Student: The target is a DUF1694 domain-containing protein from Bacillaceae: MARDVNEVLEHAIRGGLETKPAERRIFLTTIAERLHLALTINQVRSNVIYSEVERALKAKPNIQMFINGQLAYSDYNEYVKLAMINNIPYTVVSATTDTPFGLVIANQNMPVETNHPYIEDDIHKQDIERY

The starting nanobody, numbered sequentially, is: QVQLQESGGGLVQAGGSLRLSCAASGNIPSNSLMGWYRQAPGKEREFVAGILRDGSTFYADSVKGRFTISRDNAKNTVYLQMNSLKPEDTAVYYCAVYAPRPDDLYYYYPYWGQGTQVTVSS

In silico complex, binder last:
Amino acid sequence: MARDVNEVLEHAIRGGLETKPAERRIFLTTIAERLHLALTINQVRSNVIYSEVERALKAKPNIQMFINGQLAYSDYNEYVKLAMINNIPYTVVSATTDTPFGLVIANQNMPVETNHPYIEDDIHKQDIERY
Amino acid sequence: QVQLQESGGGLVQAGGSLRLSCAASGNIPSNSLMGWYRQAPGKEREFVAGILRDGSTFYADSVKGRFTISRDNAKNTVYLQMNSLKPEDTAVYYCAVYAPRPDDLYYYYPYWGQGTQVTVSS
């Protein structure tokens, strides 16, 4: 079954009566309404640096970055460099396999207008299929 | 608590050099990200130089080739060697470290020093 990322995430989120705890597991402690951008585990591990990350870190006030502790430092250090350049706080959350995501950029406390915070390249699609 | 103490600022003629130091104390991991920012009057604070967990360094384009950041992990001290100084380098220079907050060991927040004035006269 070719799986749409929104259908996969909706299924994972709607598995319980309380959607906020499920969203916080999926989105590395933040919630869907605050998301500017989410990269999957292997998107972060790839040798490609996604320019969308730098744009998100520069373009929006009051943002923060979350990193899945499953990743090694060498997987995400270029993104930490970008966060430091832009004076953005970040969190390395406890390692988890309960999510396909490795890195999330979100507003600290306000909903955002972004409705599709994903980069759906082949790496993304493969990670979502395996989830 | 993280405490940062900058030193080494002062007045220098254009073309001269200064070396800034920042001693960090408190509960700081030995491989913490450290860096320097600056703020000129009427402008926003801007990034100058950083040193990553693995020791690699990076710089703002405006200072690349003239400034060098280094770190002494034994002293928890970061340095900024500033050569070929220009009047536009005049600013308050702030040391920063990304360190965990006491109430969240996984949250890396930039802590700031009080700053040291660098003035470059022409």
């Amino acid at each position: 079954m070719a799986r749409d990322v929104n259908e996969v995430l909706e299924h994972a989120i709607r598995g319980g009566l309380e959607t906020k705890p499920a969203e916080r597991r999926i989105f590395l402690t933040t919630i869907a309404e605050r998301l500017h951008l989410a990269l999957t585990i292997n998107q972060v591990r790839s040798n490609v640096i996604y320019s969308e990350v730098e744009r998100a870190l520069k373009a929006k006030p009051n943002i923060q970055m979350f990193i899945n502790g499953q990743l090694a430092y060498s997987d995400y250090n270029e993104y930490v460099k970008l966060a430091m350049i832009n004076n953005i706080p970040y969190t390395v959350v406890s390692a988890t396999t309960d999510t396909p995501f490795g890195l999330v950029i979100a507003n600290q406390n306000m909903p955002v207008e972004t409705n599709h915070p994903y980069i759906e390249d082949d790496i993304h699609k493969q990670d979502i299929e395996r989830y | 608590q993280v405490q940062l103490q900058e030193s080494g600022g002062g007045l220098v003629q254009a073309g001269g050099s200064l070396r800034l130091s920042c001693a960090a104390s408190g509960n700081i991991p030995s491989n913490s990200l450290m860096g320097w920012y600056r703020q000129a009057p009427g402008k926003e604070r801007e990034f100058v130089a950083g040193i990553l967990r693995d020791g690699s360094t990076f710089y703002a384009d405006s200072v690349k080739g003239r400034f060098t950041i280094s770190r002494d992990n034994a002293k928890n001290t970061v340095y900024l060697q500033m050569n070929s100084l220009k009047p536009e380098d005049t600013a308050v220079y702030y040391c920063a470290v990304y360190a965990p907050r006491p109430d969240d060991l996984y949250y890396y927040y930039p802590y700031w020093g009080q700053g040291t004035q660098v003035t470059v006269s022409s």

Tutor: All structures and binding effects here are computed rather than measured, so they may be mistaken.

Student: The first step changes the binder's M to Y at position 34 and F to E at position 58. What happens?

Tutor: The pair is predicted to be strongly deleterious, leaving no reliable binding pose. In the template, our best design so far, M34 only grazes target M84, while F58 in CDR2 rests against target K81, M84 and I85. A charged glutamate probably suits that largely greasy helix surface poorly.

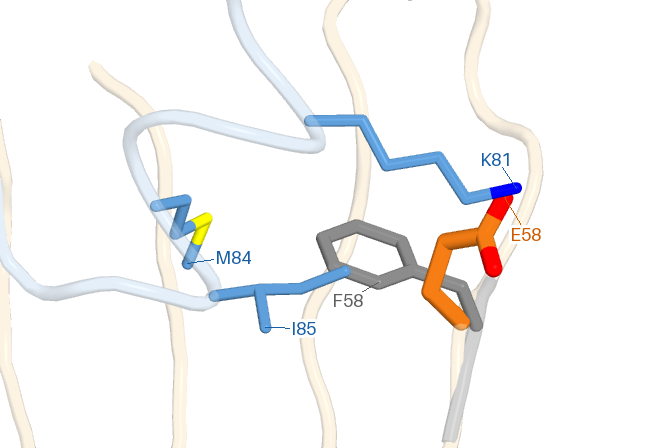
F to E at binder position 58 beside target K81, M84 and I85, with old side chains gray, new ones orange and the target blue. In every panel, a dashed line is a polar contact in that particular model; the description keeps to bonds found in a majority of the models.

Student: What about G to N at position 35 and Y to L at position 98?

Tutor: They are predicted to destabilize the complex severely, and the pose becomes uncertain. Y98 in CDR3 normally lies against target M84, I88 and Y90 and hydrogen-bonds to the I88 backbone. Leucine lacks its ring and hydroxyl, while asparagine may crowd M84.

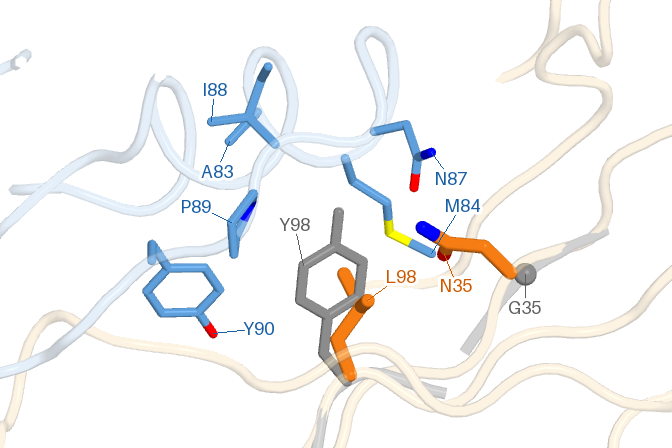
Substitutions at binder positions 35 and 98 near target M84, I88 and Y90.

Student: And L to K at position 52 with Y to R at position 98?

Tutor: That is far inferior by the score, with no dependable pose. L52 leans on target K81, so lysine could bring like charges together. Arginine also puts charge into the nonpolar site around Y98.

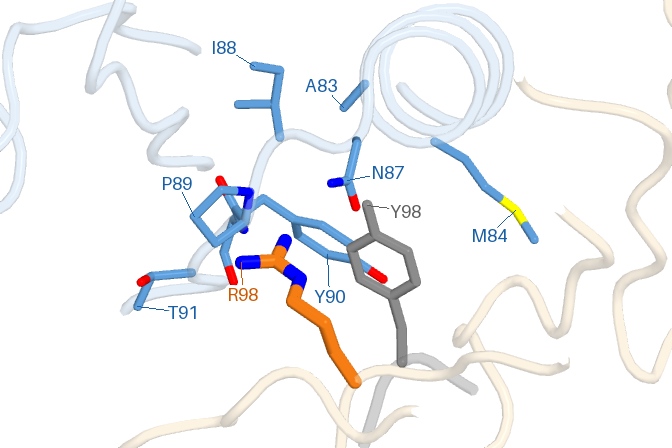
Y to R at binder position 98 near target M84, I88 and Y90.

Student: Suppose Y to R at position 98 comes with Y to R at position 106.

Tutor: Again the prediction is strongly deleterious, without a settled pose. Y106 pairs with target V92 through its backbone, which arginine could also do, so I suspect position 98 more.

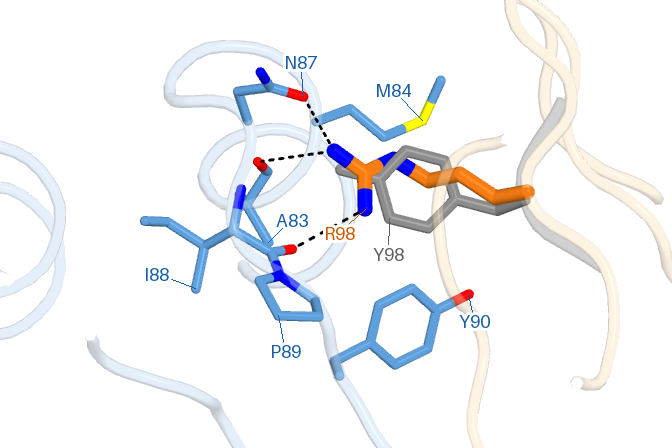
Y to R at binder position 98 among target A83, M84 and Y90.

Student: Next is I to T at position 51 and P to E at position 110.

Tutor: Major destabilization is predicted, and no convincing pose emerges. I51 only brushes target M84 but may support the nanobody's fold. P110 sits against target P89, a nonpolar contact that glutamate would likely spoil.

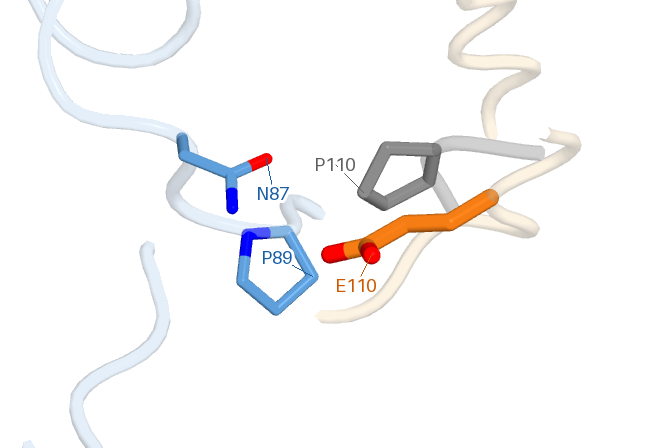
P to E at binder position 110 beside target N87 and P89.

Student: How about L to K at position 33 and F to I at position 58?

Tutor: By the score this is much inferior, and its placement is unresolved. L33 in CDR1 nestles among target V80, M84 and Y90, where burying a charge could be costly. Isoleucine also removes the ring at 58.

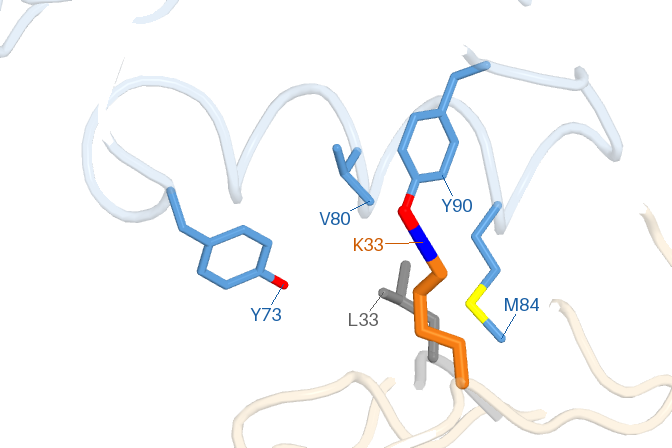
L to K at binder position 33 near target V80, M84 and Y90.

Student: What of F to L at position 58 and P to Q at position 110?

Tutor: These are predicted to be highly deleterious, with no trustworthy pose. Both alter nonpolar contacts, one on the target's helix and one at its P89.

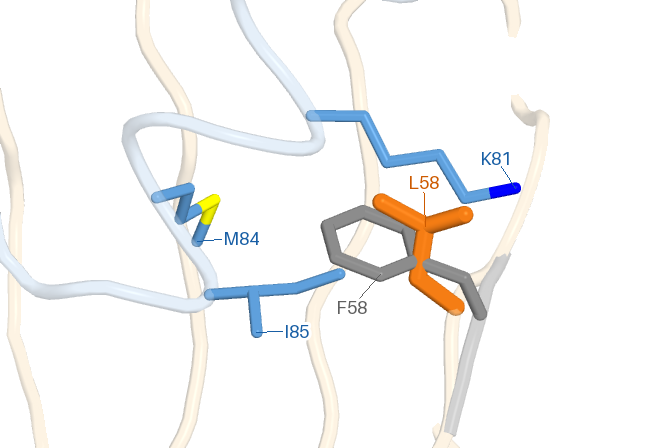
F to L at binder position 58 beside target K81, M84 and I85.

Student: And F to L at position 58 with D to S at position 103?

Tutor: The variant is inferior by the score. Leucine keeps target K81 and I85 but misses M84. Binder Y98 loses its packing on M84 and I88, although binder F47 reaches M84 and R53 bonds to target Y76. Position 103 makes no lasting contact. This milder setback suggests glutamine at 110 contributed to the previous one.

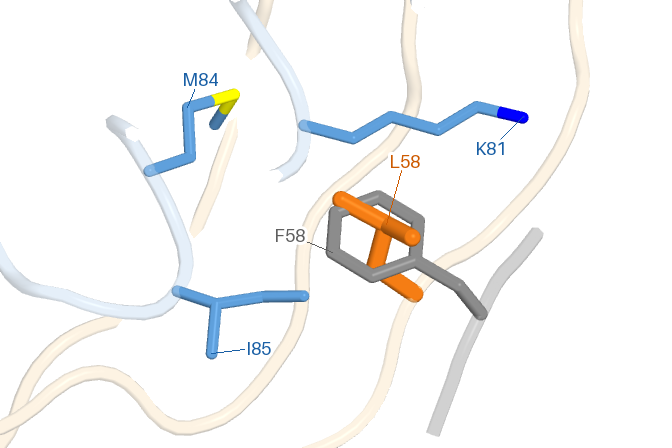
F to L at binder position 58 with target K81, M84 and I85.

Student: Now take Y to F at position 106 and P to A at position 110.

Tutor: They are predicted to destabilize the complex. Alanine lets go of target P89, and position 106 trades its backbone pairing with target V92 for a bond to T91. Binder R53 also loses its bond to target Y73, and Y98 its packing on I88.

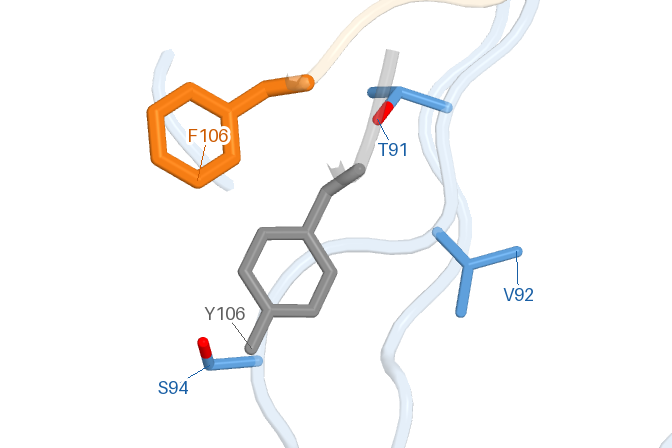
Y to F at binder position 106 near target T91, V92 and S94.

Student: What follows from L to I at position 52 and F to Q at position 58?

Tutor: A strongly deleterious effect is predicted, with the pose in doubt. Both template residues touch target K81. Polar glutamine probably covers neighboring M84 and I85 poorly, though isoleucine's branching could also matter.

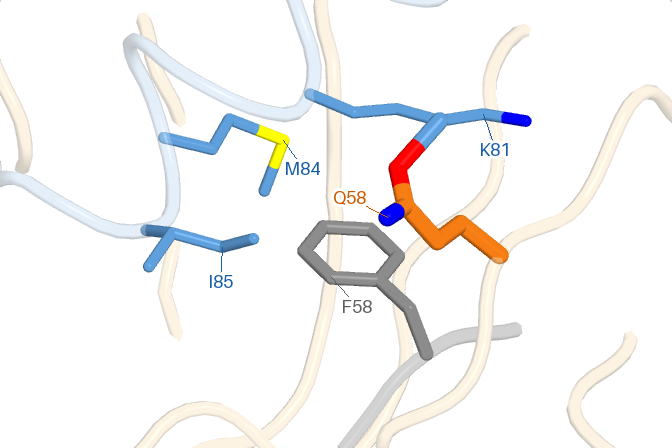
F to Q at binder position 58 beside target K81, M84 and I85.

Student: Then Y to G at position 106 and Y to L at position 107?

Tutor: This pair is predicted to be beneficial and enters the template. Glycine keeps the backbone pairing with target V92, so that bond needs no ring. Leucine only skims target P89, where tyrosine packed, and binder R53 loses its bond to target Y73. The contacts do not explain the gain.

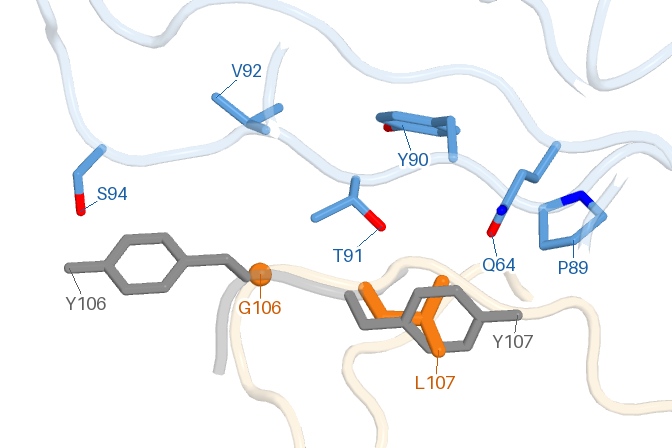
Substitutions at binder positions 106 and 107 along target P89, Y90, T91 and V92.

Student: What about I to V at position 28 and R to P at position 101?

Tutor: The result is superior by the score, so both are kept. Neither position steadily touches the target, before or after, and binder G106 loses its bond to target V92. Proline might stiffen CDR3 usefully, but that is conjecture.

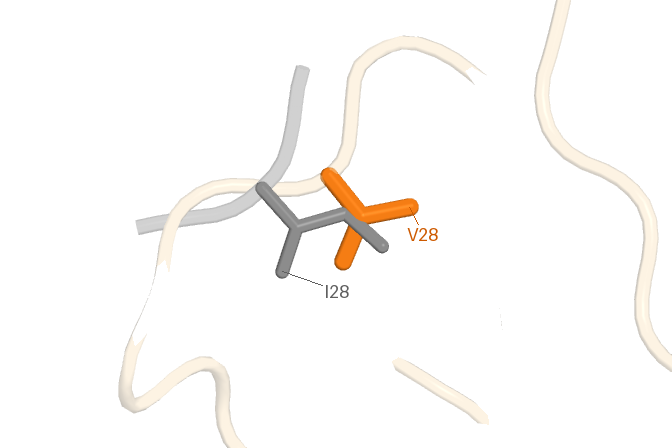
I to V at binder position 28, with no target residue close enough to draw.

Student: And V to I at position 28 with L to Y at position 107?

Tutor: These reversions are predicted to be deleterious. Position 28 stays off the target, and either residue at 107 now packs against target P89. Binder G106 regains its V92 bond, while Y98 loses one the template makes to target A83's backbone. No clear cause stands out.

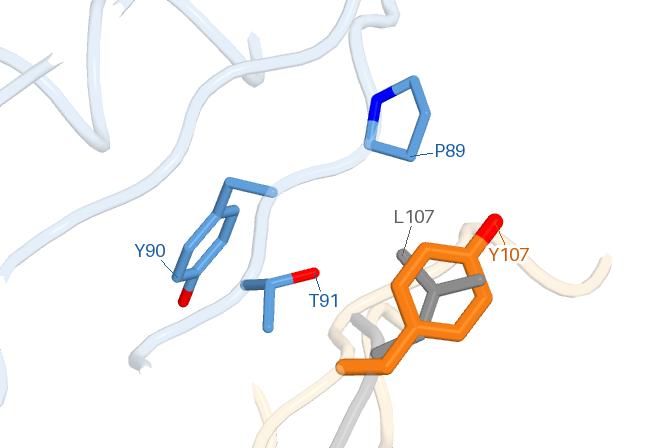
L to Y at binder position 107 near target P89, Y90 and T91.

Student: Consider F to I at position 58 and G to L at position 106.

Tutor: Together they are predicted to be neutral, and the template stands. Isoleucine holds target K81 and I85 but not M84. Possibly in compensation, L106 restores backbone pairing with target V92 and binder P110 reaches target N87.

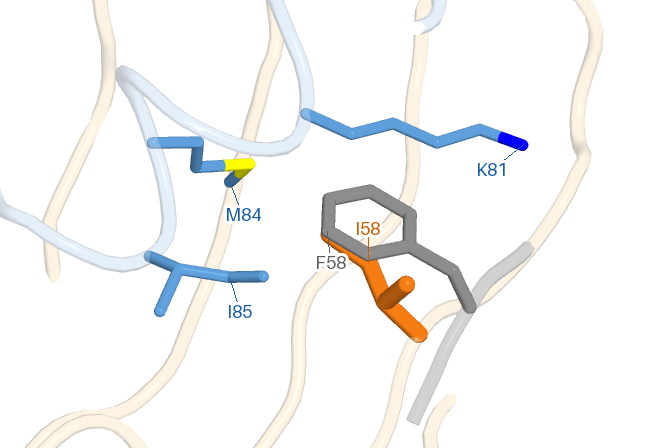
F to I at binder position 58 beside target K81, M84 and I85.

Student: How do L to P at position 33 and D to N at position 104 fare?

Tutor: They are predicted to stabilize the complex and are carried forward. Proline, nonpolar like leucine, still meets target M84, while position 104 has no steady contact either way. Binder G106 recovers its V92 bond, though Y98 loses its A83 bond and I88 packing. Neither substitution can be credited alone.

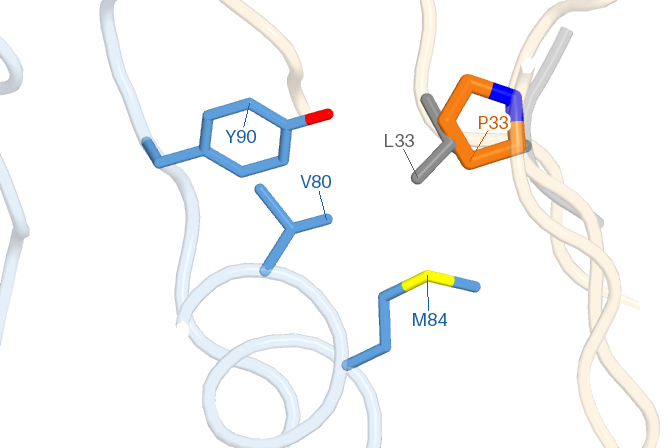
L to P at binder position 33 near target V80, M84 and Y90.

Student: What about Y to V at position 98 and Y to F at position 108?

Tutor: That is predicted to be strongly deleterious. F108 preserves tyrosine's contacts with target Y90 and V92. Valine keeps only target M84, losing Y90 and the I88 backbone bond, so its short reach is the likelier problem.

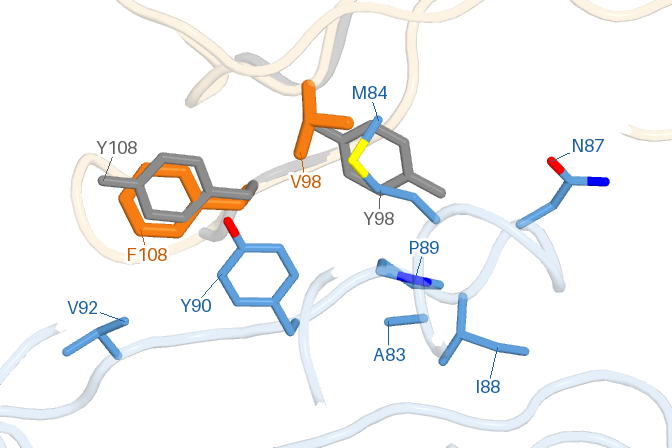
Substitutions at binder positions 98 and 108 near target M84, I88, Y90 and V92.

Student: And D to T at position 54 with Y to F at position 98?

Tutor: The predicted effect is neutral, so the template stays. Threonine touches target Y73 as aspartate does, although binder R53 loses its bond there. Phenylalanine gives up the I88 bond yet still spans target M84 and Y90, suggesting the ring matters more than the hydroxyl.

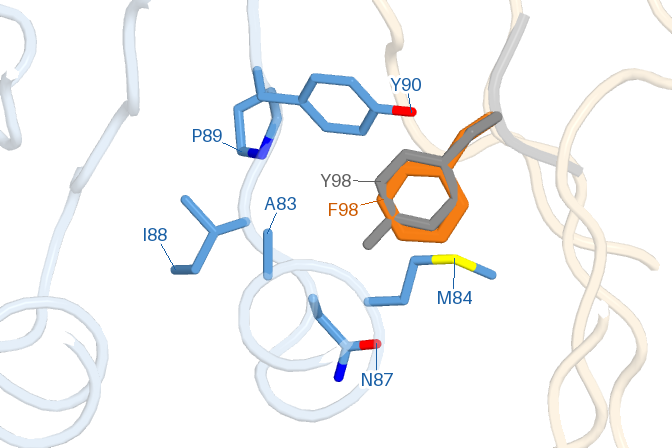
Y to F at binder position 98 near target M84, I88 and Y90.

Student: What happens with D to P at position 54 and Y to N at position 108?

Tutor: By the score it is level with the template, which is retained. Proline leaves target Y73. Asparagine loses target V92 but keeps packing and backbone pairing with Y90, adding another hydrogen bond there. Elsewhere, binder L52 and Y98 gain contacts while R53 and G106 lose bonds, perhaps balancing out.

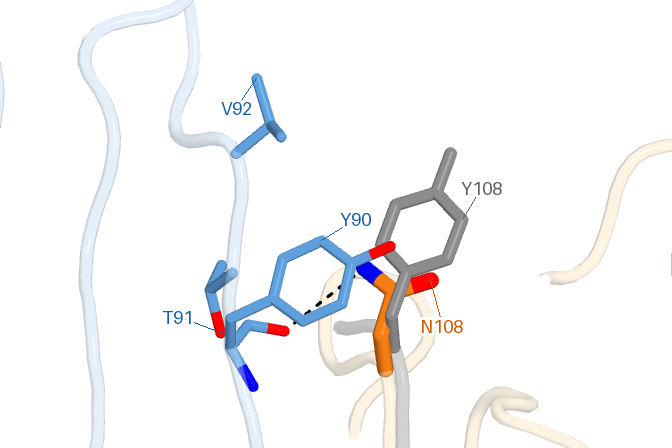
Y to N at binder position 108 beside target Y90, T91 and V92.

Student: Which design comes out best, and what does this target want?

Tutor: The best carries V28, P33, P101, N104, G106 and L107. It is far superior to the start by the score, with a confidently predicted interface: QVQLQESGGGLVQAGGSLRLSCAASGNVPSNSPMGWYRQAPGKEREFVAGILRDGSTFYADSVKGRFTISRDNAKNTVYLQMNSLKPEDTAVYYCAVYAPPPDNLGLYYPYWGQGTQVTVSS

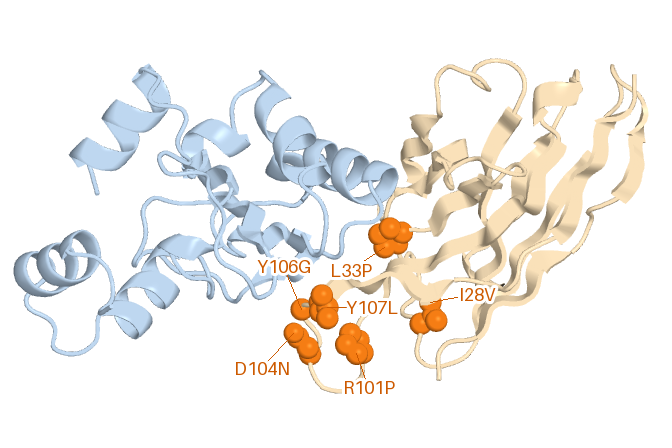
The final complex, with the target pale blue, the binder pale orange and changed side chains as orange spheres.

Tutor: The predictions favor nonpolar cover for the target's helix at K81, M84 and I85. That means an aromatic ring at binder 98 bridging M84 and Y90, proline or leucine at 33, leucine at 52, and phenylalanine at 58, where isoleucine can be tolerated. Framework Y37, F47 and W112 add contacts but are untested.

Along the target's strand at Y90 and V92, binder 106 and 108 pair through their backbones and need not be aromatic. Proline at 110 is favored against target P89.

The predictions argue against charge at binder 33, 52, 58, 98 or 110, and against a small side chain at 98. Because every step pairs two substitutions, these preferences remain inferences.